User: The target is the putative toxin YpjF: MQISSVPATVPVSSRLSPVQVWQQLLTYLLEQHYGLTLNDTPFHDDKAIEEHIDAGITLADVVNFLVEKYELVRIDRRGFSWQEQTPFITATDILRAKKNIGLLPTS

My starting design is an 83-residue minibinder: SKELIKEIEELFSAIFELLDKIIKVMREKGYPPWEVNMIKRAKKQVEFVKEQPADTEEEREYQKKILKRFLKFAKDTLEEVKQ

What is the site like?

Advisor: It is mostly loops, covering target residues from Y34 to H44 and from K69 to Q83, with a mix of charged, polar and hydrophobic side chains. All structures and binding effects here are computed rather than measured, and may be mistaken. The starting binder, our first working design, has no reliably predicted position on the target.

User: Assume F73->D is introduced into the binder. Is binding predicted to drop?

Advisor: Yes, it is predicted to drop. An aromatic ring on helix 3 becomes a small acid, but neither version docks reliably, so contacts cannot say why.

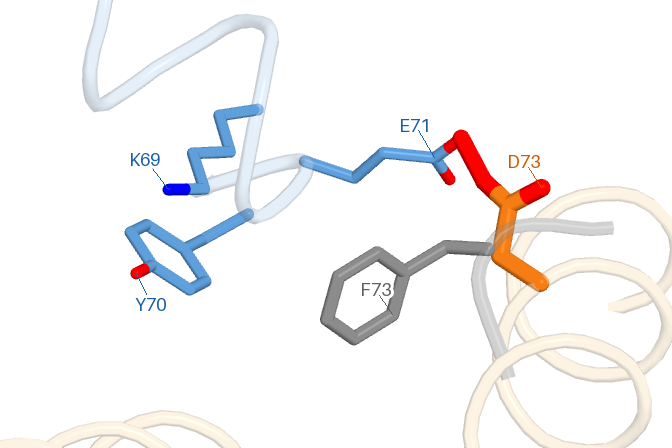
Binder F73->D near target K69, Y70 and E71, with the old side chain gray, the new one orange and target residues blue. In every panel, a dashed line is a polar contact in that particular model; a bond that most other predictions lack is treated as absent in the text.

User: Any benefit from Q52->K + F73->Y?

Advisor: None, it is a predicted liability. The loop after helix 2 gains a positive charge and the ring a hydroxyl, with the binder's placement still uncertain.

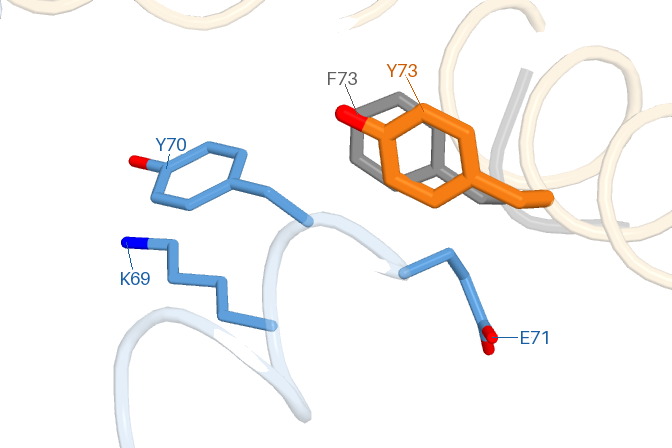
Binder F73->Y with target K69, Y70 and E71.

User: Does Q52->F + R69->V make a better binder?

Advisor: No, a worse one in the prediction. This adds a ring to the loop and removes a charge from helix 3, leaving no dependable interface to interpret.

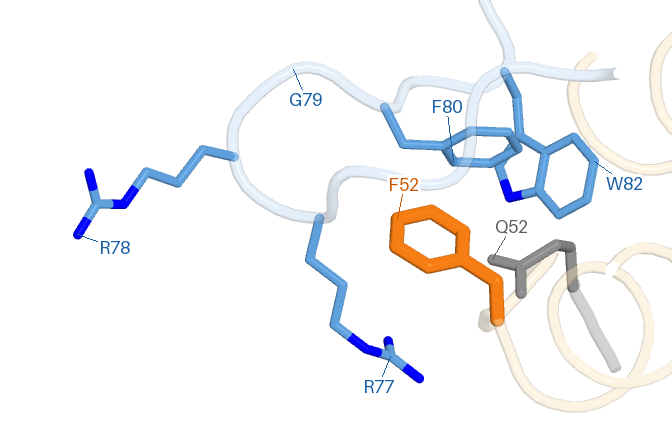
Binder Q52->F with target R77, F80 and W82.

User: If E59->D + F73->L were adopted, would it be worth keeping?

Advisor: No, predicted binding declines. Helix 3 gets a shorter acid and a nonaromatic hydrophobe, and docking stays unresolved.

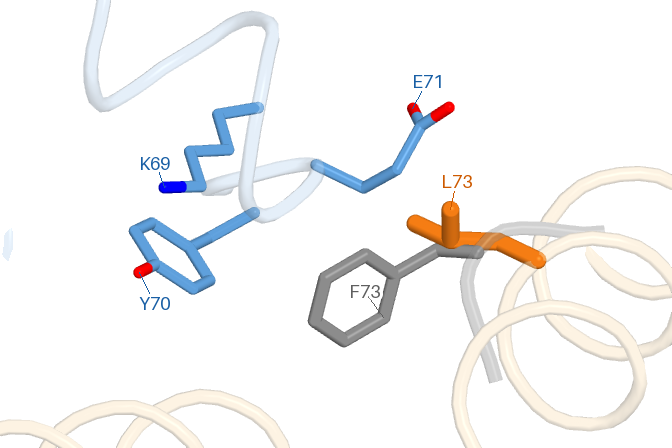
Binder F73->L with target K69, Y70 and E71.

User: Suppose Q45->L + K65->R goes in. Does binding drop?

Advisor: Yes, it is expected to. Helix 2 loses a hydrogen-bonding amide while helix 3 keeps its charge. No trustworthy contacts show which matters.

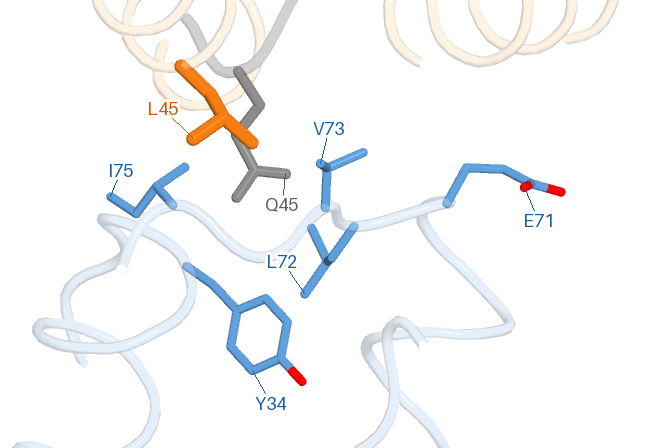
Binder Q45->L with target Y34, L72, V73 and I75.

User: Any gain from E35->H + F73->V?

Advisor: None, it is computed to hurt. An acid leaves helix 2 and the ring leaves helix 3, again without a clear binding mode.

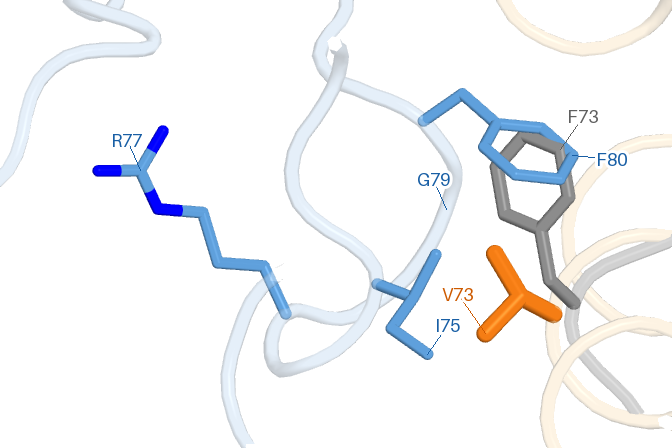
Binder F73->V, with the old binder overlaid on the new pose, beside target I75, R77, G79 and F80.

User: Does E58->Q + F73->R improve the binder?

Advisor: No, it is predicted to be worse. Helix 3 becomes more positive, but the complex remains too uncertain to explain the loss. The starting sequence is still the working design.

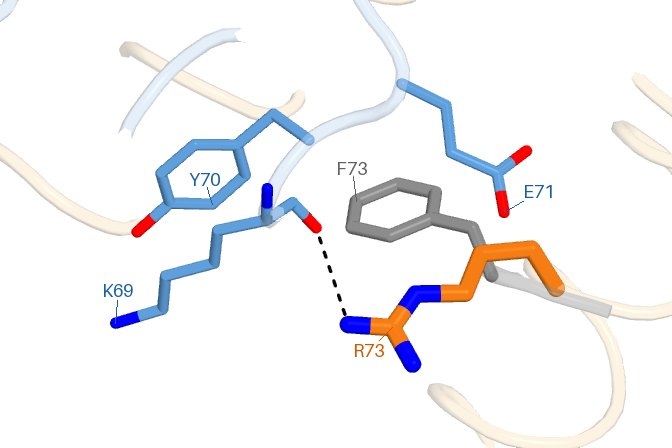
Binder F73->R with target K69, Y70 and E71.

User: Would R41->K be worth keeping?

Advisor: Yes, predicted binding improves greatly. The binder now takes a definite position, with K41 on helix 2 resting against target L36 and D40 and forming a salt bridge to that aspartate. Arginine is positive too, so the difference may be that lysine's smaller tip fits better. This becomes the working design.

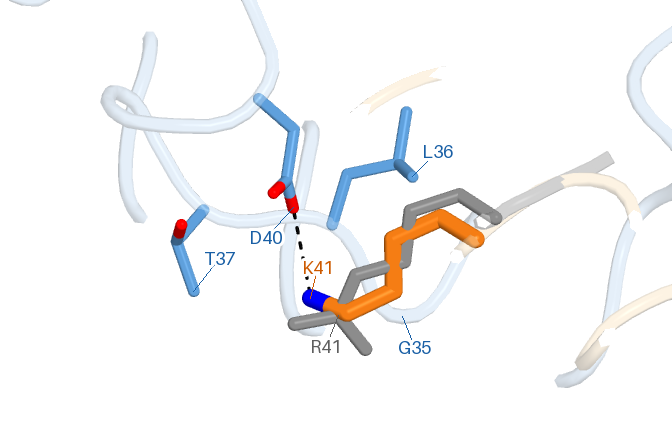
Binder R41->K with target L36, T37 and D40.

User: Assume W34->S + K41->R is introduced. Does binding drop?

Advisor: Yes, the predicted drop is large. Binder W34, on helix 2, lies across target D40, T41, P42 and H44, a surface serine is probably too small to cover. With that ring and the lysine both replaced, the binder no longer docks reliably. This step cannot separate their effects.

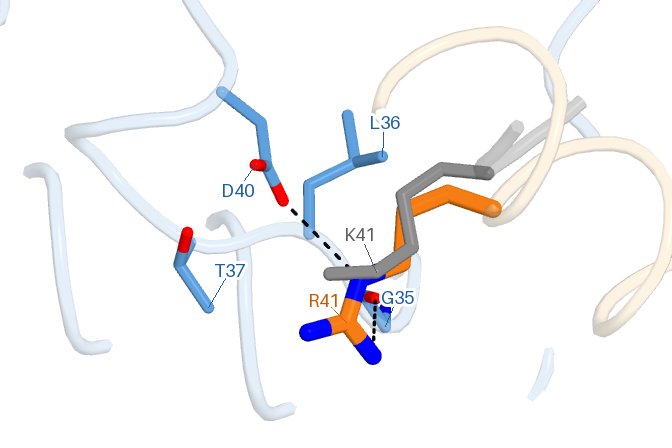
Binder K41->R with target L36, T37 and D40.

User: Any benefit from F73->Y alone?

Advisor: None, it is a major predicted liability. Either ring sits against target Y70 and E71, but binder F70 loses its contact with target E71. The added hydroxyl may be awkward to accommodate, though the contacts hardly explain so large a loss.

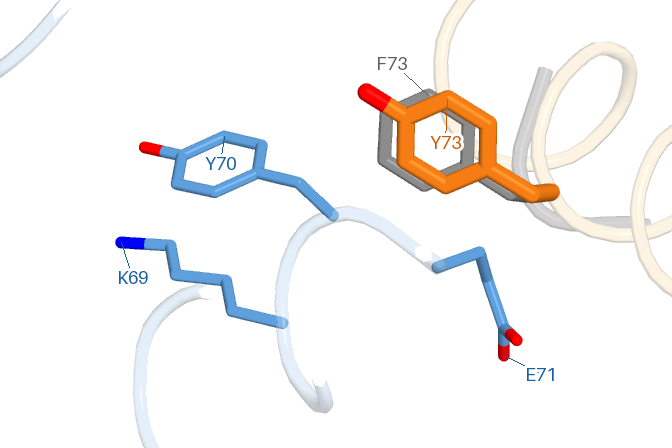
Binder F73->Y with target K69, Y70 and E71.

User: Does R69->K make a better binder?

Advisor: No, it is predicted to be about the same. Arginine forms a salt bridge with target E71, whereas lysine simply leans on it, suggesting the bridge is not essential. The working design keeps R69.

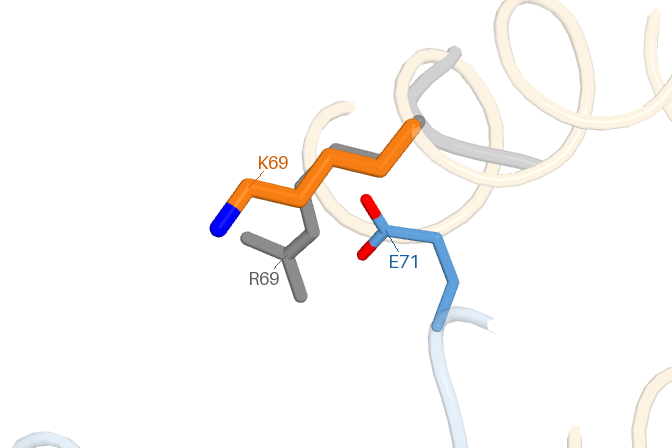
Binder R69->K with target E71.

User: If V25->I + M38->I were adopted, would it be worth keeping?

Advisor: Yes, modelled binding improves. Binder position 25, on helix 1, makes no lasting target contact either way. On helix 2, I38 meets target L36 and Y70 as methionine does, and binder I39 now reaches that tyrosine too. The stiffer, branched side chain may seat the helix better on this hydrophobic patch, but neither substitution is tested alone. Both join the working design.

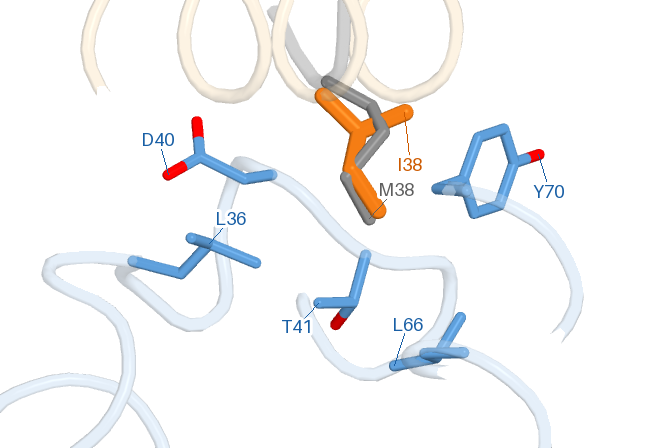
Binder M38->I with target L36, L66 and Y70.

User: Suppose Y62->Q + F70->V is introduced. Does binding drop?

Advisor: No, it is predicted to rise. On helix 3, binder Y62 contacts target W82 and Q83 and hydrogen-bonds to the target's Q85 backbone, while binder F70 contacts target E71 and V73. Their replacements only graze the target, and binder I66 loses target W82.

In exchange, binder V49 and A54 settle against target F80, and binder Q52 hydrogen-bonds to the backbone of target G79. Removing the bulky rings perhaps lets this target loop nestle differently against the binder. The working design takes both substitutions.

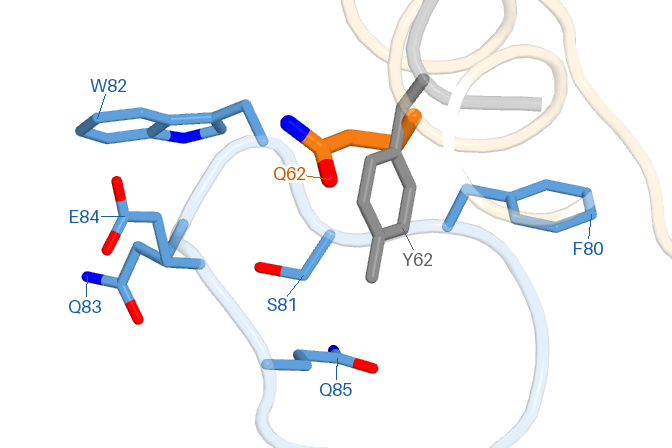
Binder Y62->Q with target F80, W82, Q83 and Q85.

User: Any benefit from Q52->N + A54->Q?

Advisor: None, predicted binding is far worse. In the binder's loop, N52 loses glutamine's hold on target G79 and F80, and Q54 leaves target F80 to brush W82 and Q83. Binder V49, E59 and Q63 also lose target F80. Asparagine may be too short for the hydrogen bond, and glutamine may crowd a space that suits alanine.

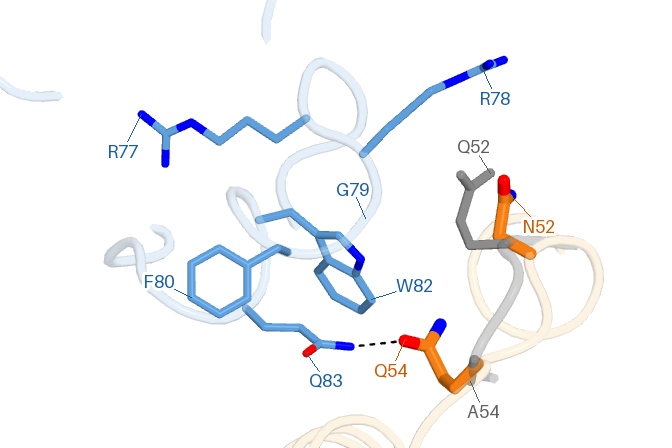
Binder Q52->N + A54->Q with target G79, F80, W82 and Q83.

User: Does F73->V make a better binder?

Advisor: No, it is computed to be worse. Valine keeps target Y70 and E71 but loses target K69, probably for lack of reach. Elsewhere, binder V49 gains target V73, and binder R69 and V70 gain packing against target E71. Binder E58 and I66, however, lose target W82 and V73 respectively.

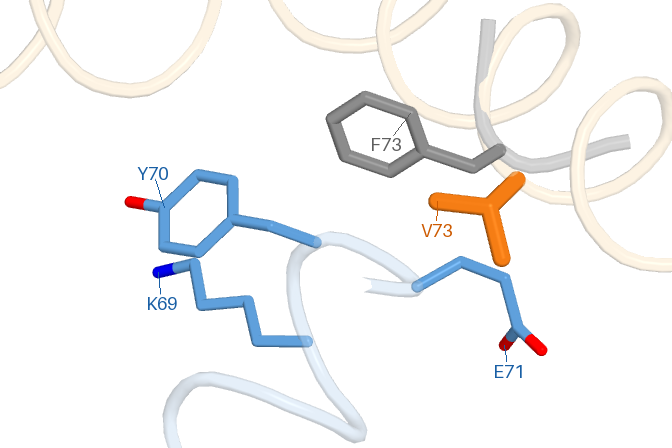
Binder F73->V with target K69, Y70 and E71.

User: Would R69->Y + F73->Y be worth adopting?

Advisor: No, predicted binding declines sharply. Binder R69's salt bridge to target E71 and binder F73's packing along target K69, Y70 and E71 give way to an uncertain placement. Tyrosine at 73 is already harmful alone in an earlier step, so position 69's share is unclear.

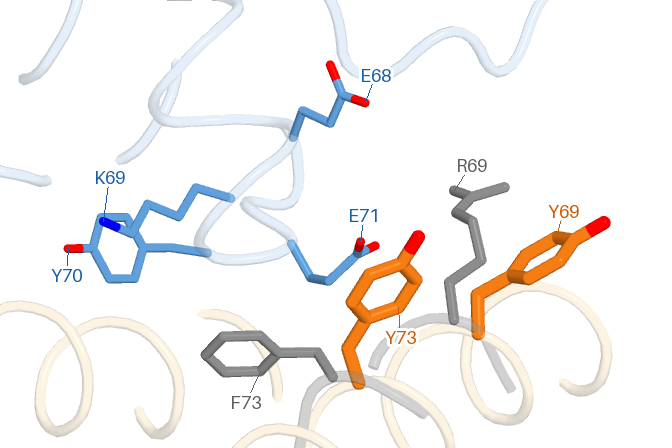
Binder R69->Y + F73->Y with target K69, Y70 and E71.

User: Assume Q45->N + E51->N is introduced. Does binding drop?

Advisor: Yes, it is predicted to drop. Binder Q45, on helix 2, hydrogen-bonds to the backbones of target Y34 and V73 and lies against target L72, V73 and I75. Asparagine retains only the Y34 bond and I75 contact, although binder V49 picks up target V73. The shorter amide seemingly cannot span both stretches of the site. Binder position 51 has no stable target contact before or after, but could still contribute.

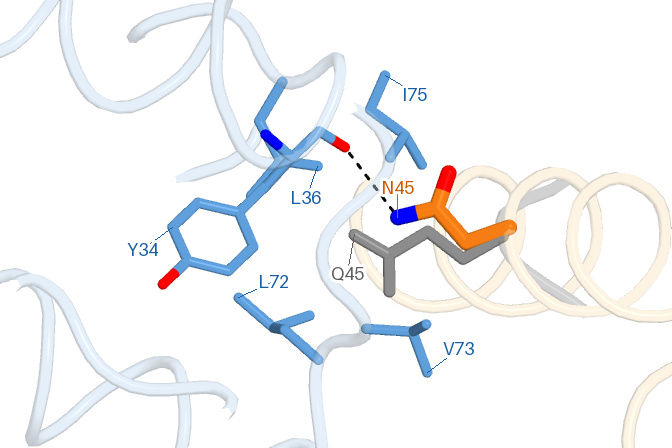
Binder Q45->N with target Y34, L72, V73 and I75.

User: Which design is best overall?

Advisor: The one carrying V25->I + M38->I + R41->K + Y62->Q + F70->V. It is predicted to bind far better than the start, with a confidently modelled interface.

Its sequence is: SKELIKEIEELFSAIFELLDKIIKIMREKGYPPWEVNIIKKAKKQVEFVKEQPADTEEEREQQKKILKRVLKFAKDTLEEVKQ

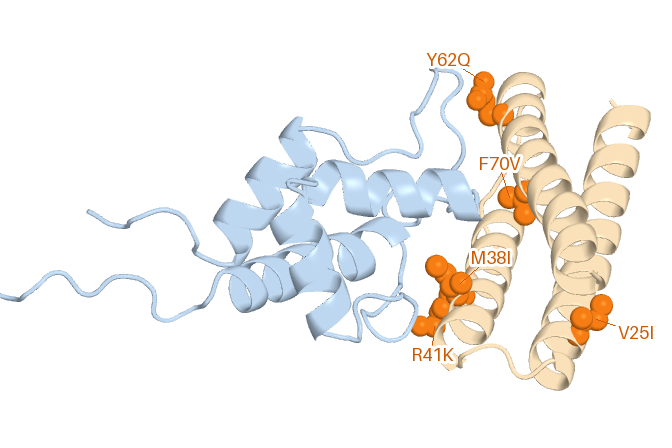
The final complex, with the target pale blue, the binder pale orange and side chains that differ from the start as orange spheres.

User: What does this target want from a binder?

Advisor: On binder helix 2, the predictions most clearly favor lysine over arginine at 41, paired with target D40. Combined substitutions also point to a broad ring at 34 over target P42 and H44, a branched hydrophobe at 38 against target L36 and Y70, and glutamine at 45 to reach the target backbone.

Around target F80, they favor packing by binder V49, E59, Q63 and I66, a small A54, and Q52 bonded to target G79. Smaller side chains at binder 62 and 70 are favored as a pair.

On helix 3, they favor phenylalanine at 73 along target K69, Y70 and E71, and accept arginine or lysine at binder 69. They argue against replacing binder F73, even with tyrosine, and, less certainly, against shortening the glutamines at 45 and 52, enlarging A54 or shrinking W34.